Reshaping a minibinder against a TusE/DsrC/DsvC sulfur relay protein

Let us begin with the surface that the binder covered. Part of it was helical, with nonpolar side chains lying among arginine and lysine, and part was made of loops, with exposed backbone nearby. It belonged to our target, a sulfur relay protein of the TusE/DsrC/DsvC family from Desulfobulbaceae.

The target sequence: MATIEHKGKTYEVDEDGFLLKGAEEWDENWVDYVKTVEGIVDITDEHQKVIDALQEYYKKNGIAPMVRILSKTTGFPLKRIYELFPSGPGKGACKMAGLPKPTGCV

The starting minibinder, 91 residues long: SKLEEERRMRLMIKFAEIMEDLMDEHNLDEFDEEYNKAVYGSEYMSAKKAYEKMMKFIVLVGKKKGSKLGKKVAKAKKKLKKQYKKELAKQ

Predicted structure:
């Protein structure tokens, strides 16, 4: 377990930087933190659509969606998801959405 | 490094273009779990190791579908290898 601080708020993170307390601590400040670390210029409506889809799926199913399910749900091909989140759907999008590290990544 | 991350990202984009088109066209949903492992797993690898994992997935598809997709699998491998060589040439 480690901690990070962003704009006056401290978060508990795992060894890969994923939010340990998930939805309990997730907020706009966490989104801003991950945006900054990932070098994303702005969080657009497309970014938010991906974040929302991940959070809704996780709330319903208890796991992150498989990548093709995420693509079909958002209507974005995986190429577009990489353009929005350069570190990818796991390290980028799932992390920003406050989900745990996706199952099967290792 | 930033360069290594960009290389991995561009390889992943090319892989996704190739494989999602192929999987959609031929209804290869049976590979979704292995595809998911290749995509998420590659996020924690060097560009070289990510490339190797992507190639292993393409080979798996070829082994499972046999000669029906052999030409398309060979083309997919060639396209990804070309992108990887392009990334190696960048400074």
């Amino acid at each position: 377990m480690a901690t990070i601080e962003h704009k006056g708020k401290t978060y508990e993170v795992d060894e890969d930087g994923f939010l340990l307390k998930g939805a309990e601590e997730w907020d706009e400040n966490w989104v801003d933190y991950v945006k900054t670390v990932e070098g994303i210029v702005d969080i657009t409506d497309e970014h938010q659509k991906v974040i929302d889809a991940l959070q809704e799926y996780y709330k319903k199913n208890g796991i992150a969606p498989m990548v093709r399910i995420l693509s079909k749900t958002t209507g974005f091909p995986l190429k577009r998801i990489y353009e929005l989140f350069p570190s990818g759907p796991g390290k980028g999008a799932c992390k920003m959405a406050g989900l745990p590290k996706p199952t099967g990544c290792v | 490094s930033k360069l290594e991350e960009e290389r991995r990202m561009r390889l992943m984009i090319k892989f996704a273009e190739i494989m999602e088109d192929l999987m959609d066209e031929h209804n290869l949903d049976e590979f979704d779990e292995e595809y998911n492992k290749a995509v998420y797993g590659s996020e924690y690898m060097s560009a070289k190791k990510a490339y190797e994992k992507m190639m292993k997935f393409i080979v798996l598809v070829g082994k499972k579908k046999g000669s029906k997709l052999g030409k398309k699998v060979a083309k997919a491998k060639k396209k990804l290898k070309k992108q990887y060589k392009k990334e190696l040439a960048k400074q």

Every structure and binding effect here was predicted by computation, and none should be taken as an experimental finding.

The binder's first helix ran along the target's L78, K79 and Y82. Its second helix passed the target's M66 and V67 and continued toward G90, K91 and K101, while the turn between the helices faced the target's R68. A script chose the swaps, and each trial was built on and compared with the best design so far, which we will call the parent sequence. Swaps always refer to binder residues.

Trial 1. M9→L in the first helix and Y35→F in the second were together predicted to stabilize the complex. Leucine kept methionine's contact with the target's P86 and also reached Y82. Phenylalanine lay against the target's V67, R68 and L78 just as tyrosine had, suggesting that this largely nonpolar patch had no need of a hydroxyl. Either swap could have supplied the gain, and both entered the parent sequence.

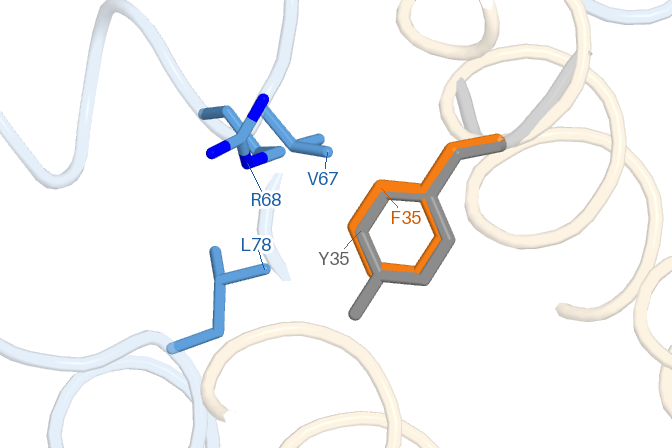
Y35→F beside the target's V67, R68 and L78, with the old side chain in gray, the new one in orange and target residues in blue. In every panel, a dashed line is a polar contact in that particular model; the discussion ignores those that don't recur across predictions.

Trial 2. R8→K and E43→R were predicted to destabilize the complex severely. Lysine at position 8 no longer sat near the like charge of the target's K91, which might seem helpful. But E43, in the second helix, had hydrogen-bonded to the backbone of the target's G90 and K91, whereas arginine only grazed Y82 and S87. A carboxylate can accept hydrogen bonds from backbone amides and an arginine side chain cannot, which probably mattered. Neither swap was kept.

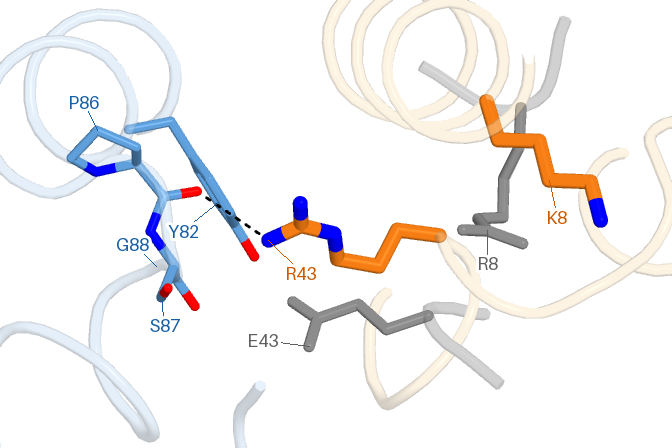
E43→R and R8→K with the target's Y82, P86, S87 and G88, the old binder overlaid on the new pose.

Trial 3. Next came V39→T and Y44→W, both in the second helix, and the pair was predicted to stabilize the complex. Threonine retained valine's contact with the target's V67 but gave up Y82 and P89. Tryptophan stayed against the target's K91 and K101, left D16, and reached F18 and P102. Its broader ring may have covered these loops better, although its effect was not separated from threonine's. Both swaps were carried forward.

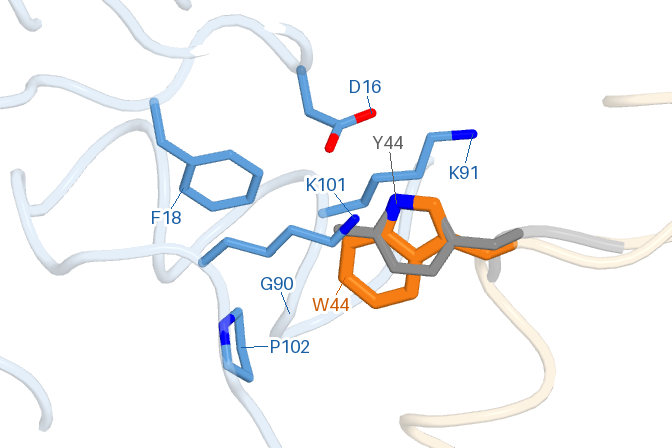
Y44→W among the target's D16, F18, K91, K101 and P102.

Trial 4. With I13→Y and A16→M in the first helix, the prediction was a much less stable complex. Isoleucine had only brushed the target, while tyrosine rested against its K79 and hydrogen-bonded to its E83. Methionine met the target's L78, K79 and Y82, as alanine had. However, the binder's L9 lost the target's Y82, and the binder's E20 lost its hydrogen bond to the target's S71. Perhaps the added bulk disturbed the seating of the helix. The parent sequence stood.

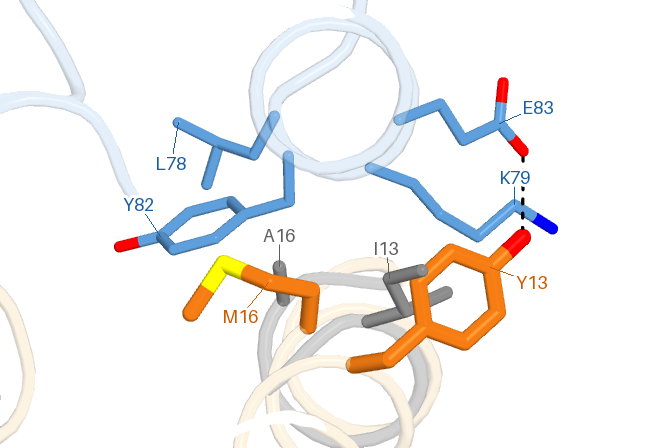
A16→M and I13→Y next to the target's L78, K79, Y82 and E83.

Trial 5. G41→K and W44→Y, in the second helix, left the predicted stability about unchanged. Lysine just reached the target's V106 from a position that had made no steady contact. Tyrosine held the target's K91 and K101 but lost F18 and P102. Either aromatic ring therefore seemed workable, unless the lysine offset a loss. The parent sequence kept G41 and W44.

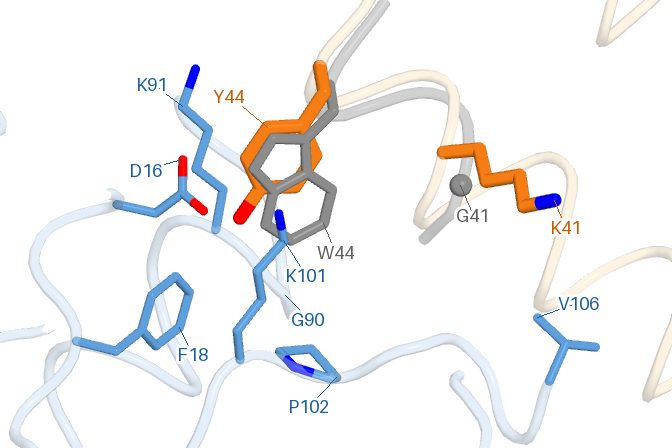
W44→Y and G41→K with the target's F18, K91, K101, P102 and V106.

Trial 6. The swaps L9→I and D32→L were predicted to destabilize the complex strongly and were dropped. Isoleucine, branched closer to the backbone, only skimmed the target's L78 and Y82, where leucine had fitted against Y82 and P86. Early in the second helix, L32 touched the target's M66 and R68 but could not replace aspartate's salt bridge to R68. Either loss could have accounted for the result.

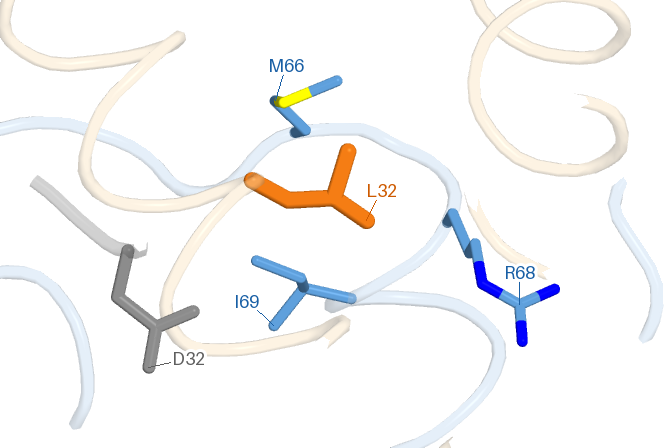
D32→L near the target's M66, R68 and I69, the old binder superposed on the new pose.

Trial 7. Combining M23→W, L28→D and W44→E brought a large predicted destabilization. W23 still lay against the target's R68, and D28 in the binder's loop made no steady contact, but the binder's D24 and D29 lost their salt bridges to that arginine. E44 exchanged tryptophan's broad packing for a salt bridge to the target's K101, while sitting near the like charge of its D16. Both regions plausibly suffered, and the parent sequence stayed as it was.

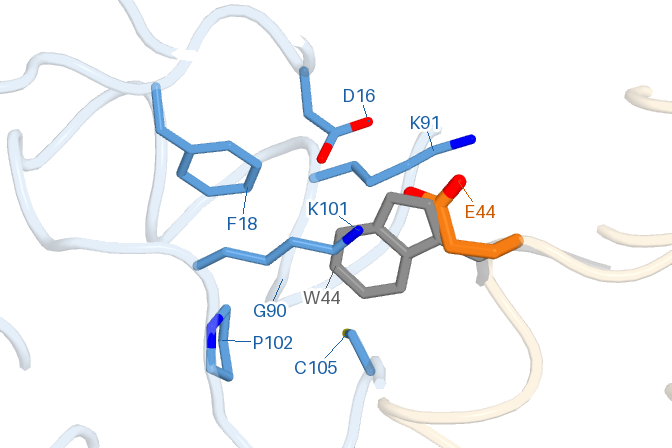
W44→E among the target's D16, F18, K91, K101 and P102.

Trial 8. D24→Q, N36→L and E43→L were predicted to destabilize the complex greatly. This variant could not be placed reliably on the target, so we can reason only from the parent sequence, which was retained. There, D24 formed a salt bridge with the target's R68, N36 hydrogen-bonded to the target backbone at V67 and C105, and E43 did so at G90 and K91. Glutamine lacks the charge, and leucine the polar groups, that those interactions presumably required.

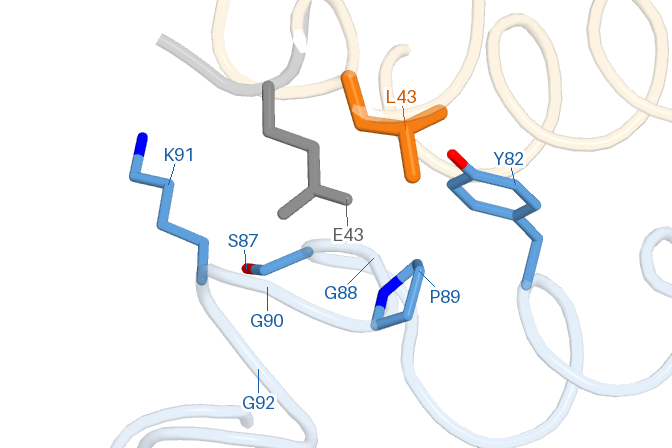
E43→L with the target's Y82, G88, G90 and K91, the variant overlaid on the earlier design's pose.

Trial 9. For N36→H with E43→L, the predicted stability fell sharply, and neither swap was adopted. Histidine preserved asparagine's contact with the target's M66 and its hydrogen bond to the V67 backbone, though not the one to C105. L43 still bonded to the target's K91 through its own main chain, but the side-chain hydrogen bonds to G90 and K91 were gone. Nonpolar contact appeared to be a poor substitute for them.

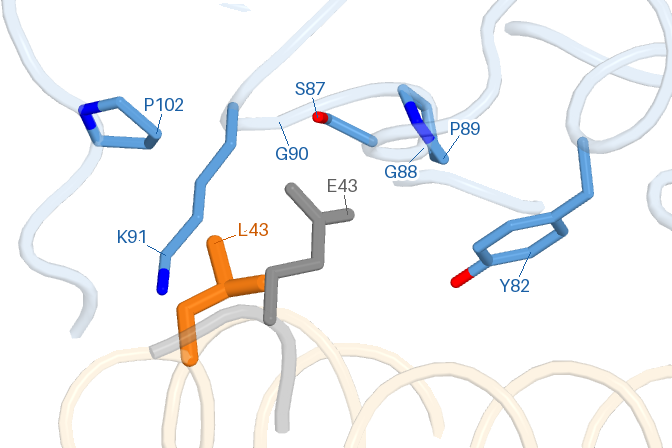
E43→L beside the target's Y82, G88, G90 and K91.

Trial 10. M12→I, M23→S and G41→E were together predicted to destabilize the complex substantially. Isoleucine still met the target's Y82, and position 41 remained without a steady partner. Serine, late in the first helix, hardly reached the target's R68, against which methionine had rested. The binder's E20 also lost its hydrogen bonds to the target's S71 and the L78 backbone, so this end of the helix may have loosened. The swaps were discarded.

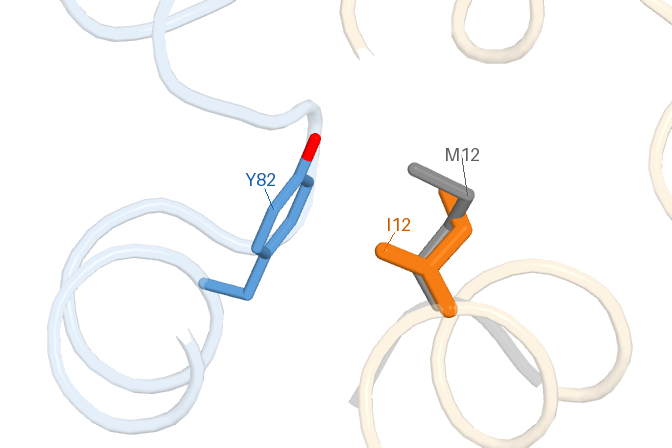
M12→I next to the target's Y82.

Trial 11. The set R8→S, D32→M and E43→R gave a far less stable predicted complex, and the binder shifted position. Serine had no steady contact where arginine had approached the target's K91. M32 touched the target's M66 in place of the bridge to R68. R43 found a salt bridge to the target's E38 and a hydrogen bond to its S87, but left the backbone of G90 and K91. The new partners apparently did not make up for the old, and nothing was carried forward.

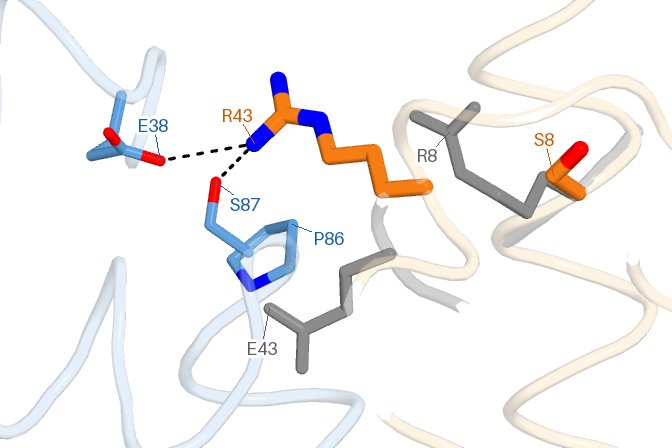
E43→R and R8→S with the target's E38, P86 and S87, the old binder overlaid on the new pose.

Trial 12. F35→I and E43→D, both in the second helix, were predicted to destabilize the complex heavily. Isoleucine kept the target's R68 but lost V67 and L78, which the ring had covered. Aspartate retained the charge and the side-chain hydrogen bonds to the target's G90 and K91, though its own main-chain bond to K91 disappeared. Shorter reach at either position could have been responsible. The parent sequence was unchanged.

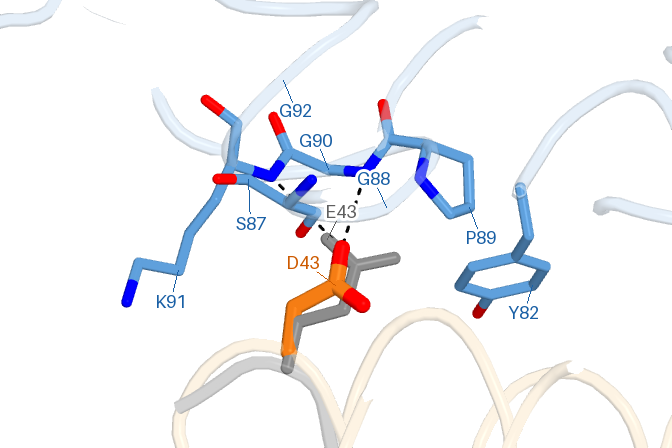
E43→D beside the target's Y82, G88, G90 and K91.

Trial 13. In the first helix, I13→D and M23→Y led to a steep drop in predicted stability. Aspartate turned isoleucine's marginal contact into a salt bridge with the target's K79, and tyrosine took methionine's place against the target's R68. Those local contacts did not explain the outcome. The cost may have lain with the binder's E20, which lost its hydrogen bonds to the target's S71 and L78. Both swaps were set aside.

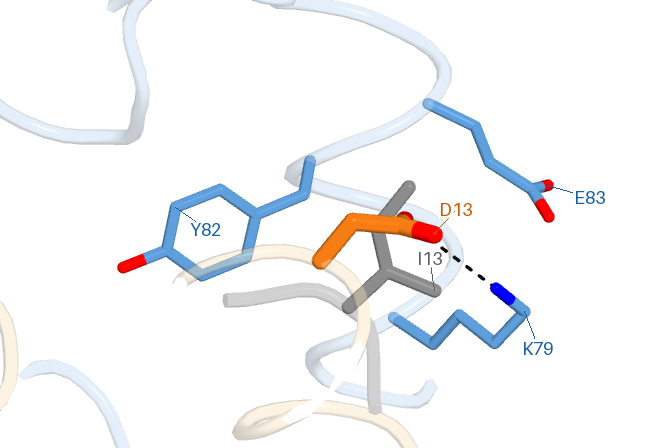
I13→D near the target's K79, Y82 and E83.

Trial 14. Pairing D32→R with E43→D was predicted to destabilize the complex severely. Arginine put a positive charge where aspartate had bridged to the target's R68, and it settled against the target's M66 instead. The binder moved, and D43 only grazed the target's K91, without glutamate's hydrogen bonds. Since aspartate had made such bonds in trial 12, the charge reversal may have displaced it. The parent sequence was retained.

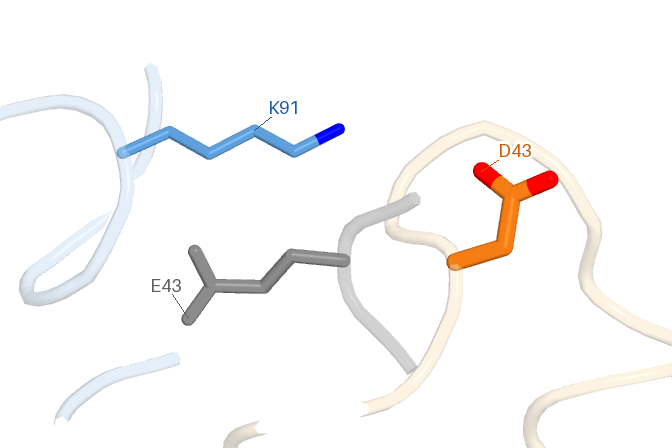
E43→D and the target's K91, the old binder superposed on the new pose.

Trial 15. With D32→K and E43→T, the complex was predicted to be greatly destabilized, and the swaps were not kept. No trustworthy arrangement emerged, leaving the new contacts unknown. Lysine would be expected to repel the target's R68, which aspartate had attracted, and threonine was probably too short to reproduce glutamate's bonds to the target's G90 and K91.

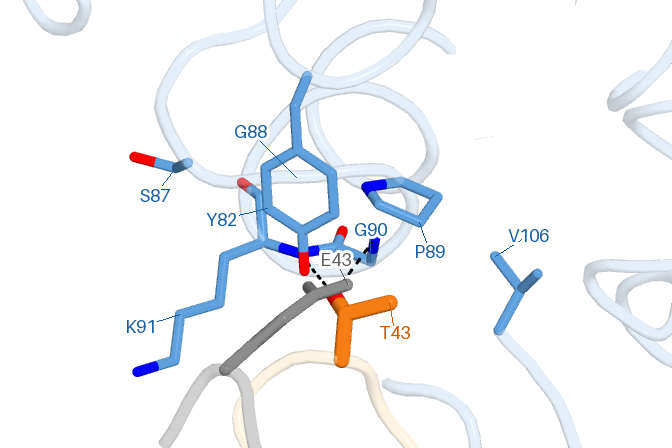
E43→T with the target's Y82, G88, G90 and K91.

Trial 16. D32→W and N36→W, a helical turn apart, were predicted to destabilize the complex strongly. W32 touched the target's R68 without a salt bridge, and W36 covered the target's M66 and V67 without asparagine's hydrogen bonds to the backbone. The binder shifted, and its M23 and F35 came away from the target's R68. Large rings seemed ill suited to these compact polar sites, and the parent sequence stood.

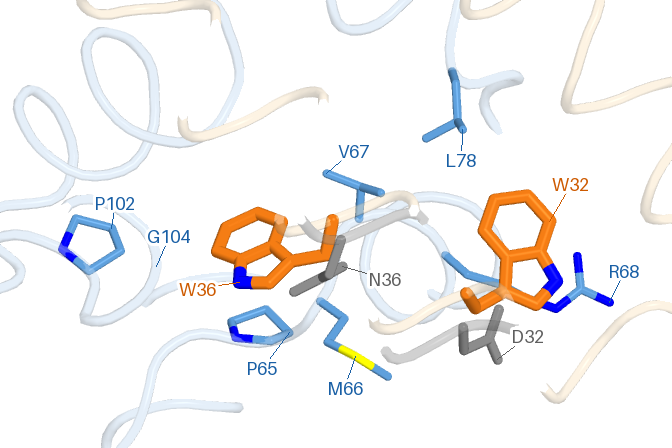
N36→W and D32→W beside the target's M66, V67 and R68.

Trial 17. E4→D, E33→K and G41→K were together predicted to stabilize the complex. Positions 4 and 41 had no steady target contact before or after. K33, in the second helix, lay against the target's M66, which glutamate had only brushed, perhaps because lysine offers a longer hydrocarbon stem. The binder's E43 also gained a hydrogen bond to the target's Y82. No single swap could be credited, and all three joined the parent sequence.

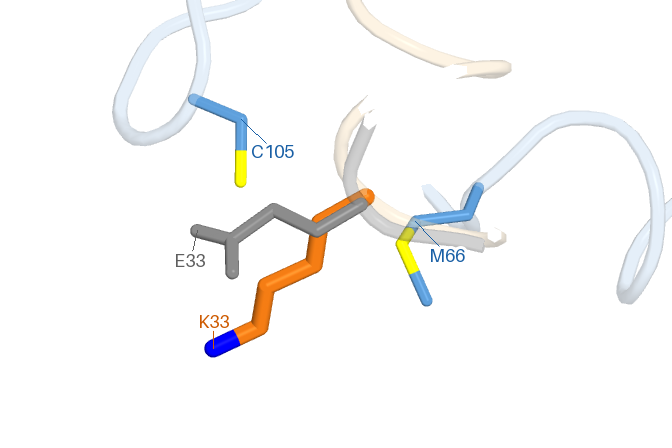
E33→K near the target's M66 and C105.

Trial 18. After K33→P and W44→Y, the predicted complex was far less stable. Proline lost lysine's contact with the target's M66, the binder shifted, and tyrosine held none of tryptophan's contacts with the target's D16, F18, K91 and K101. Tyrosine had been tolerated in trial 5, so suspicion fell on proline, which can distort a helix. Neither swap was adopted.

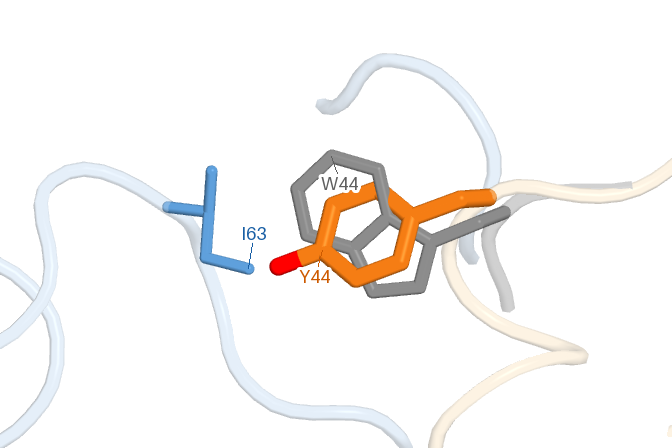
W44→Y and the target's I63, the old binder overlaid on the new pose.

Trial 19. The swaps E17→W and F35→D were predicted to destabilize the complex by a wide margin, with no dependable placement of the binder. In the parent sequence, E17 in the first helix had formed a salt bridge with the target's K79, and F35 had covered the target's V67, R68 and L78. Removing that bridge and putting a charge on a largely nonpolar patch were both plausible causes. The swaps were discarded.

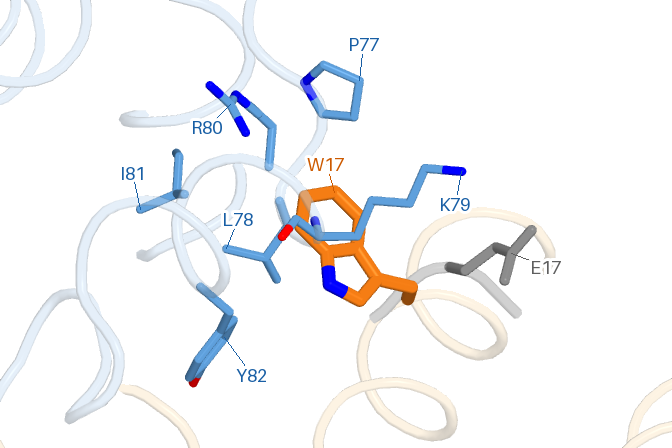
E17→W with the target's L78, K79 and Y82, the variant superposed on the earlier design's pose.

The best design overall was thus the one from trial 17. It carried E4→D, M9→L, E33→K, Y35→F, V39→T, G41→K and Y44→W, and was predicted to form a far more stable complex than the starting design, with a confidently modelled interface.

The final sequence: SKLDEERRLRLMIKFAEIMEDLMDEHNLDEFDKEFNKATYKSEWMSAKKAYEKMMKFIVLVGKKKGSKLGKKVAKAKKKLKKQYKKELAKQ

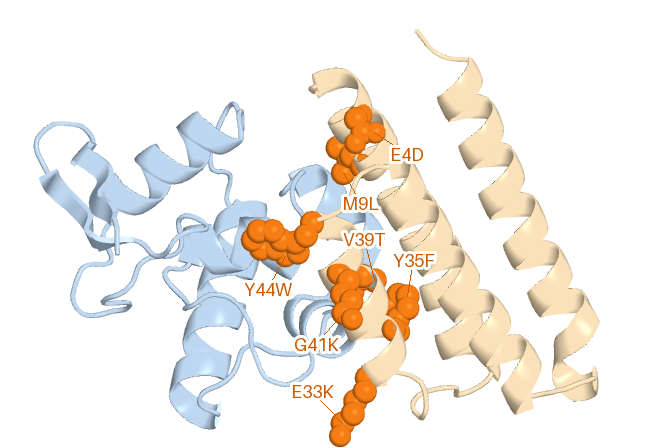
The whole final complex, with the target in pale blue, the binder in pale orange and the side chains that differ from the start as orange spheres.

So what did this target want from a binder? Because swaps always came in groups, the answer for any one position is an inference. The predictions favored glutamate at binder position 43, reaching the backbone of the target's G90 and K91, and aspartate at 32, joining the binder's D24 and D29 around the target's R68. Every variant that replaced E43 or D32 fared far worse. The favored designs also kept the binder's N36 bonded to the target's V67 backbone, its E20 bonded to the target's S71 and L78, and its E17 paired with the target's K79.

Around those polar contacts, the predictions favored well-fitted packing: leucine at 9 against the target's Y82 and P86, a small alanine at 16, methionine at 23 along the target's R68, phenylalanine at 35 over its V67 and L78, and an aromatic ring at 44 against its K91 and K101. Lysine at 33, beside the target's M66, and threonine at 39, beside its V67, each belonged to a favorable combination.

The predictions disfavored combinations that removed or reversed the key negative charges, shortened the side chains at 35 or 43, added bulk at 16, 23 or 36, put an acid at 44, or placed proline in the second helix. A new salt bridge or hydrogen bond was no assurance of a predicted gain when established contacts were lost along with it.